The target was a 2'-5' RNA ligase family protein from the Rhizobium/Agrobacterium group.

Target sequence: MTLPPIIVTAHAAPDDMAYFDQMRRKHFPPHRNFLNAHITLFHHLPGRVFGEASGVAQEVVAQTQPFTAEVSGVRHLGGGVAFEIMSLELETLRANLFRAFGSWPGPQDRQKFKPHITVQNKVEKASADALYEALRTGAEPRHITILGIDLWDYLGGPWGHRAFLPFPQ

Starting binder sequence: SVEKELKKLQREFEILLEKVKKGEGNKLELLLEAYDVLMKIERLRERNPGNKEVDKAVEKLIGEYSKVYDYDD

Predicted complex (target, then binder):
């Protein structure tokens, strides 16, 4: 009866994401870590529009080439840490998708787009402070190649993969 | 009034979110109900541009929703 909301993520090359996956396995509480590291573009599209959303997303994706994004900043989440992403191409992709989705994106996705990769959340402040300081002073910029987007069902915590929409070569 | 409607919607939202936090009922269904309330509050913001009380409430509730929706994120 209830159709799950749709989540949209940027699809980075798996080898480029390996470091962030390792960090997430290390720093995210293990009984809560149902997800690999990811880059969310939209948290909530209405589940009923999956076919239409997939179609308009394919049109945007077809006009986008693979690009490199820089991962260099660190953000304190209060209960964890995320890496910040600096990429005009990623911002352009997100803006094009936002326009194509029309009225579907909800209030959370209408806020300023601040792309990131969460590696720790739901821990004590002291643990978050320690990781934040270590990464702020020691982490070097990394580059990731964005190859397309993924569509997922939000299942109440876990995500169910629905589709991968690759950029053309 | 705008203030009365806002307070009614905020109360409804908080009741739903508390049920999610307590594990009462179906988590996904309750989150979708809470999201519908958040959409109503967003529309209240759109109809009342410049209203600081509504703006502040929307930002607070988006944050509260995100903490629960993205709990395992």
């Amino acid at each position: 009866m209830t159709l799950p909301p749709i989540i949209v993520t940027a699809h980075a090359a798996p080898d480029d994401m390996a470091y962030f996956d390792q960090m997430r396995r290390k720093h995210f509480p293990p009984h809560r870590n149902f997800l690999n590291a990811h880059i969310t573009l939209f948290h909530h599209l209405p589940g009923r529009v999956f076919g239409e959303a997939s179609g308009v997303a394919q049109e945007v994706v077809a006009q986008t080439q693979p690009f490199t994004a820089e991962v260099s900043g660190v953000r304190h989440l209060g209960g964890g840490v995320a890496f910040e992403i600096m990429s005009l191409e990623l911002e352009t992709l997100r803006a094009n998708l936002f326009r194509a989705f029309g009225s579907w994106p909800g209030p959370q996705d209408r806020q300023k787009f601040k792309p990131h990769i969460t590696v720790q959340n739901k821990v004590e402040k002291a643990s978050a402070d320690a990781l934040y300081e270590a990464l702020r002073t020691g982490a070097e910029p990394r580059h990731i190649t964005i190859l397309g987007i993924d569509l997922w069902d939000y299942l109440g915590g876990p995500w169910g993969h629905r589709a991968f929409l690759p950029f053309p070569q | 009034s705008v203030e009365k409607e806002l307070k009614k919607l905020q109360r409804e939202f908080e009741i739903l979110l508390e049920k999610v936090k307590k594990g009462e009922g179906n988590k996904l269904e309750l989150l979708l109900e809470a999201y519908d309330v958040l959409m109503k509050i967003e529309r209240l913001r759109e109809r009342n541009p410049g209203n600081k009380e509504v703006d502040k409430a929307v930002e607070k509730l988006i944050g509260e929703y995100s903490k629960v929706y993205d709990y395992d994120d």

Every structure and outcome described here was computed, not measured in an experiment.

The first design changed the binder's E to Q at position 29 and Y to I at position 69. E29, in the second helix, grazed the target's T2. Y69, in the C-terminal tail, lay against target residues H43, H44 and Y154 and hydrogen-bonded to H43's backbone and to Y154. Introducing the pair was predicted to lower binding, so the starting design remained the running best. Q29 made no lasting contact, and I69 only packed against Y154. Losing the tyrosine's ring and hydroxyl probably mattered, though neither mutation was tested alone.

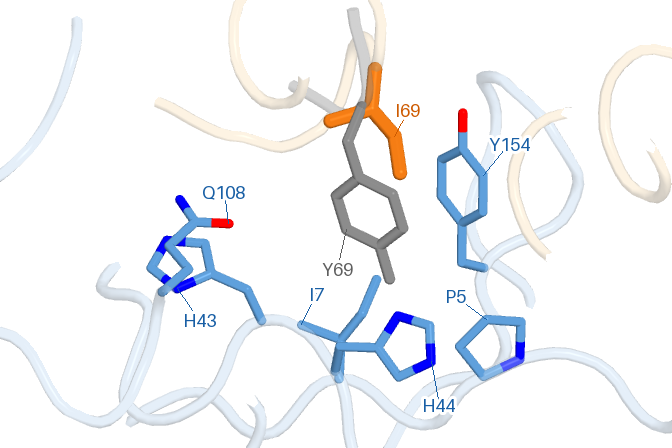
Y to I at position 69 near target H43, H44 and Y154, with the old side chain gray, the new one orange and target residues blue. Throughout, dashed lines are the polar contacts of just the one model drawn; the discussion ignores those that don't recur across predictions.

The second design changed E to H at position 14, in the first helix and away from the interface, and D to Q at position 73. The terminal D73 had hydrogen-bonded to the target's R24 and H38. Versus the running best, this design was predicted to bind better, and both mutations were carried forward. H14 made no steady contact, while Q73 bonded to R24 and H38 through its backbone and rested against target L35 and W159. A longer, neutral side chain may have suited those nonpolar neighbors, although its contribution was not isolated.

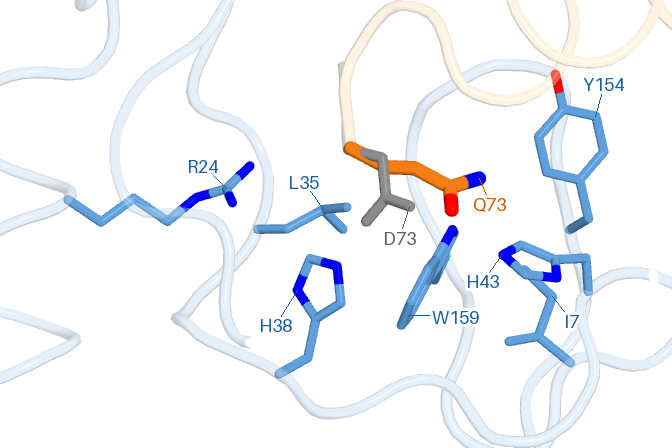
D to Q at position 73, with target R24, L35, H38 and W159.

The third design changed Y to V at position 35, where the second helix met the target's H44, G106 and P107. After this mutation, the modelled binder held on far more loosely than the running best, and the valine was discarded. V35 touched only H44, apparently too short to span the surface that the ring had covered.

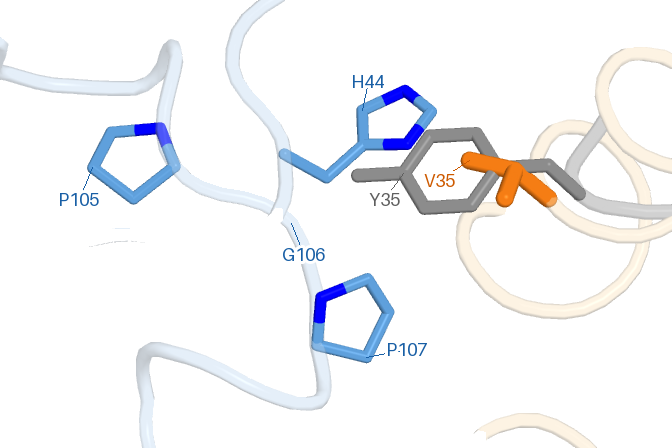
Y to V at position 35, with target H44, G106 and P107.

The fourth design changed L to M at position 32 and D to E at position 70. L32 had nestled against the target's T2 and P5, and D70 had hydrogen-bonded to its Q108. In a word, the predicted effect was neutral, and the running best stood. M32 kept both partners, while E70 kept the Q108 bond and added one to target H43. Both mutations preserved side-chain character, which probably explained the tolerance.

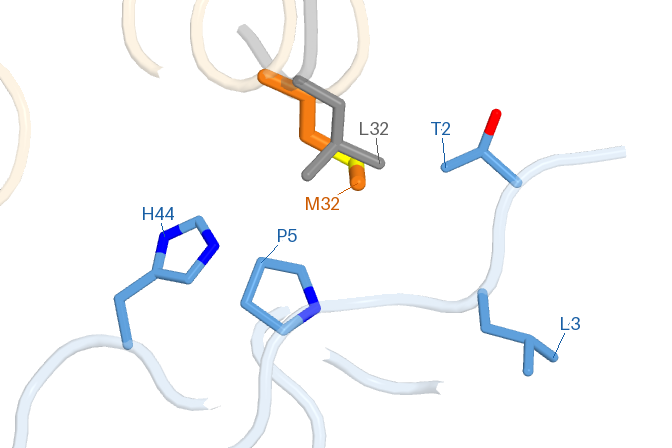
L to M at position 32, with target T2 and P5.

The fifth design changed K to Y at position 27 in the second helix. The lysine had lain against the target's G156 and hydrogen-bonded to its backbone. Following this mutation, the target was predicted to be bound far worse than by the running best, so lysine stayed. Y27 still touched G156 but bonded to target Y154 instead, and the binder's Y69 lost its hold on H43. A rigid ring seemed a poor substitute for a flexible, amine-tipped chain.

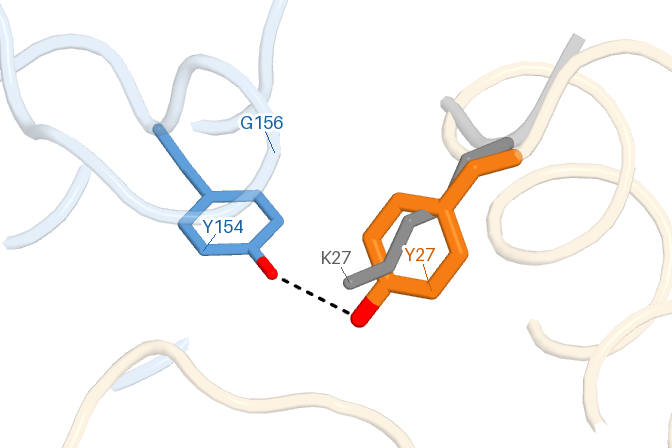
K to Y at position 27, with target Y154 and G156.

The sixth design changed Y to W at position 35 and S to N at position 66. Y35 had covered the target's H44, G106 and P107, while S66, in the third helix, had hydrogen-bonded to its Q108. The computed outcome for target engagement was a large loss, and neither mutation was kept. W35 retained all three partners, whereas N66 touched Q108 without bonding. Either the missing bond or the bulkier ring could have been responsible.

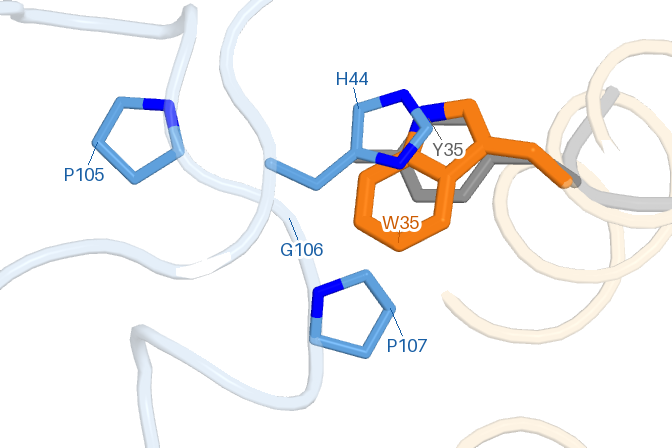
Y to W at position 35, with target H44, G106 and P107.

The seventh design changed K to Q at position 27 and I to A at position 62. K27 had held the target's G156, and I62, in the third helix, had leaned on its P107 and Q108. Introducing these mutations was predicted to lower binding sharply, and both were dropped. Q27 had no stable partner, A62 only brushed P107, and the binder's Y35 and M39 lost that proline too. Shortening both side chains plausibly loosened two separate anchors.

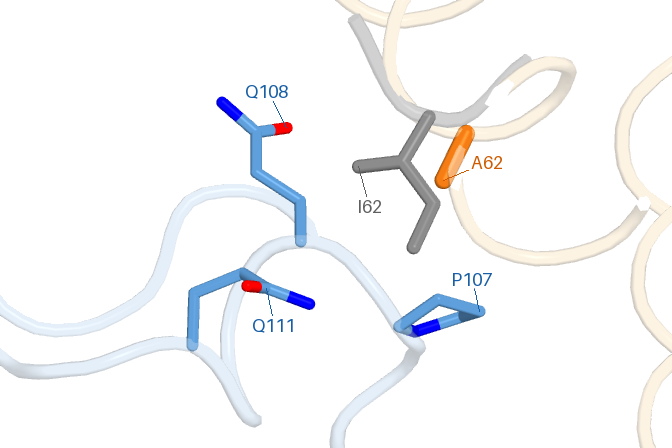
I to A at position 62, with target P107, Q108 and Q111.

The eighth design changed Y to V at position 71, a tail residue that had rested on the target's R32 and K122. Versus the running best, it was predicted to bind better, and valine was carried forward. The tail rearranged, placing V71 among target I7, H43, Y154 and W159, with its backbone bonded to H38. The binder's D70 now bonded to Y154, and D72 to H43. A compact hydrophobic side chain evidently fitted this largely aromatic pocket.

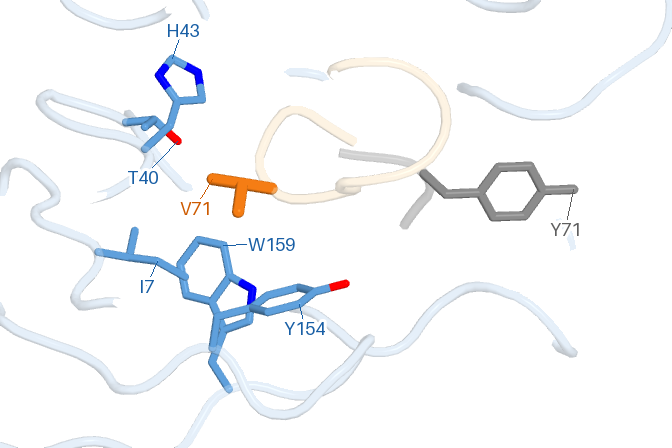
Y to V at position 71, with the old binder laid onto the new pose and target I7, H43, Y154 and W159 drawn.

The ninth design changed D to Y at position 70, where the aspartate had hydrogen-bonded to the target's Y154. After this mutation, the binder was expected to hold on much more loosely than the running best, so aspartate remained. Y70 merely lay against target K122, and the binder's Q73 lost contact with target F28 and H38. Replacing a small acid with a large ring may have unsettled the tail.

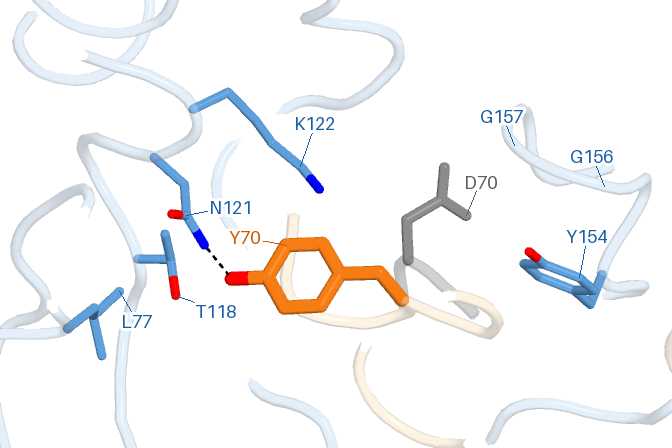
D to Y at position 70, with target K122 and Y154.

The tenth design changed M to V at position 39, a second-helix residue in contact with the target's P107. The prediction could be summed up as neutral, and methionine stayed. V39 scarcely reached the proline, suggesting that this contact was dispensable while other binder residues covered P107.

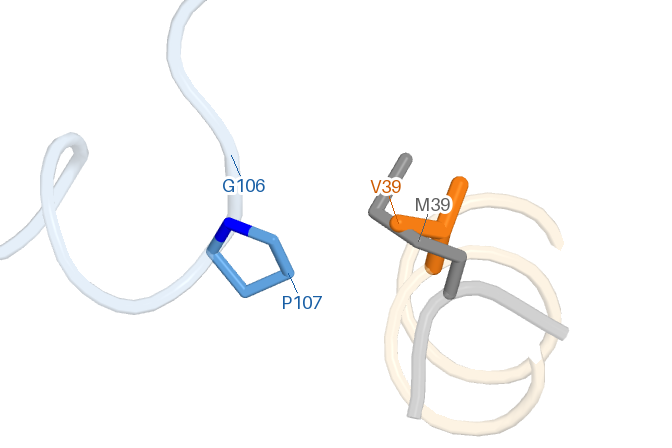
M to V at position 39, with target G106 and P107.

The eleventh design changed L to E at position 32, I to V at position 62, D to E at position 70 and Q to R at position 73. On the target, L32 had touched T2 and P5; I62, residues P107, Q108 and Q111; D70, residue Y154; and Q73, residues R24, F28 and H38. Following these mutations, the target was predicted to be bound worse than by the running best, and none was kept. E32 added a hydrogen bond to H44, and E70 formed salt bridges with R32 and K122. However, V62 lost Q111, and R73 only grazed target T118. Releasing the tail's end may have outweighed the new polar contacts.

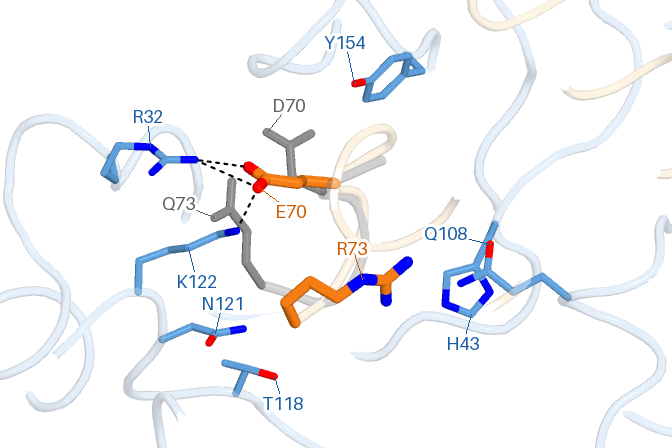
Q to R at position 73 and D to E at position 70, with target R32, T118 and K122.

The twelfth design changed L to V at position 28, E to D at position 29, L to V at position 32 and R to K at position 45, all in the second helix. The first three had touched the target's T2, both leucines also met P5, and L28 reached P4 and Y154. R45 had no steady partner. The predicted outcome for target engagement was an improvement, and all four were carried forward. V28 lay against target Y154 and L155, D29 hydrogen-bonded to T2, V32 kept its partners, and K45 stayed free. The binder's Y35 also gained a bond to Q108's backbone. Shorter side chains may have seated the helix better, but no single mutation could be credited.

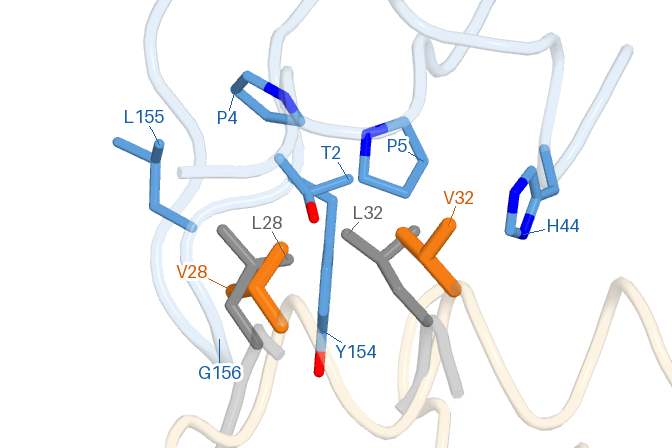
L to V at positions 28 and 32, with target T2, P5, Y154 and L155.

The thirteenth design changed Y to L at position 69. The tyrosine had contacted the target's P5, H43, H44 and Y154 and bonded to H43's backbone. Introducing leucine was predicted to lower binding, so tyrosine stayed. L69 still touched H43 and Y154 but lost P5, H44 and the bond to H43. As with isoleucine, hydrophobicity alone appeared insufficient.

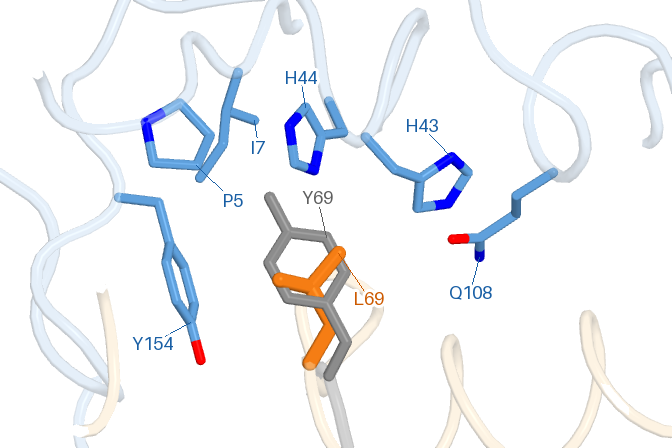
Y to L at position 69, with target P5, H43, H44 and Y154.

The fourteenth design changed K to R at position 67 and D to E at position 70. K67, ending the third helix, had brushed the target's K122, and D70 had bonded to its Y154. Versus the running best, the pair was predicted to bind about equally well and was not adopted. R67 remained marginal, while E70 traded Y154 for salt bridges with target R32 and K122. One polar interaction probably compensated for the other.

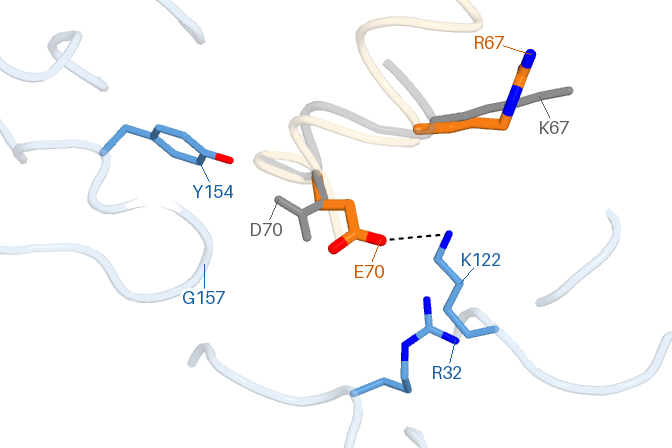
D to E at position 70 and K to R at position 67, with target R32, K122 and Y154.

The fifteenth design changed V to Y at position 32 and Y to F at position 69. V32 had touched the target's T2 and P5, while Y69 had lain among P5, H43, H44 and Y154. After these mutations, the modelled binder held on more loosely than the running best, and both were dropped. Y32 added contact with H44 and bonds to the backbone of target L3 and G47, but F69 made only a backbone bond to Y154. The missing hydroxyl, or crowding by Y32, may have displaced the ring.

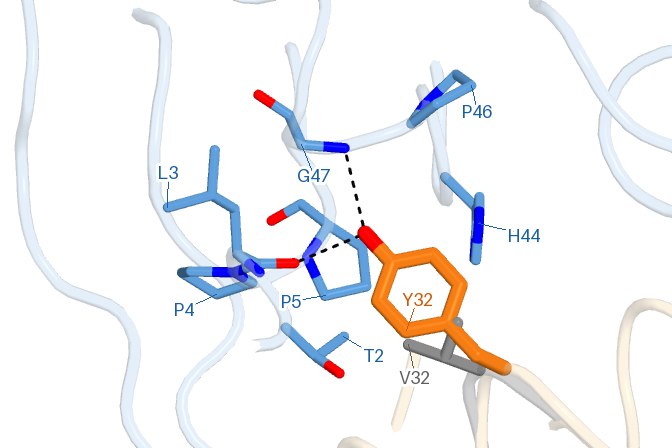
V to Y at position 32, with target T2, L3, P5, H44 and G47.

The twelfth design was therefore the best overall, with a confidently modelled interface and far better predicted binding than the start. It carried the binder mutations from the second, eighth and twelfth designs.

Final binder sequence: SVEKELKKLQREFHILLEKVKKGEGNKVDLLVEAYDVLMKIERLKERNPGNKEVDKAVEKLIGEYSKVYDVDQ

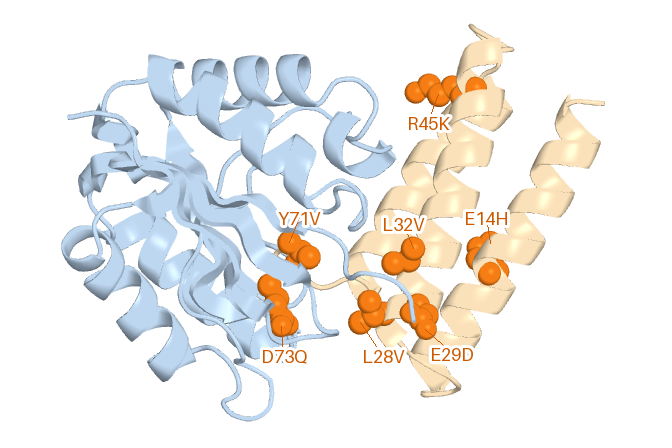
The final complex, with the target pale blue, the binder pale orange and side chains that differ from the start as orange spheres.

For this target, the predictions favored a helix and a tail working together. On the helix, they favored lysine at 27 to reach the target's G156 backbone and tyrosine at 35 to cover H44, G106 and P107. Valines at 28 and 32 with aspartate at 29 were favored as a group, beside target T2, P5 and Y154. Isoleucine at 62 supported the patch around target P107, although only combined mutations tested it, while position 39 tolerated a smaller residue.

In the tail, the predictions favored tyrosine at 69 to pack and bond at target H43, an acid at 70, a compact hydrophobic residue at 71 for the pocket lined by I7, H43, Y154 and W159, and glutamine at 73, with its backbone held by R24 and H38. They argued against tyrosine at 27 or 70, shrinking position 35, and replacing Y69. Extra hydrogen bonds or salt bridges did not rescue designs that gave up these anchors.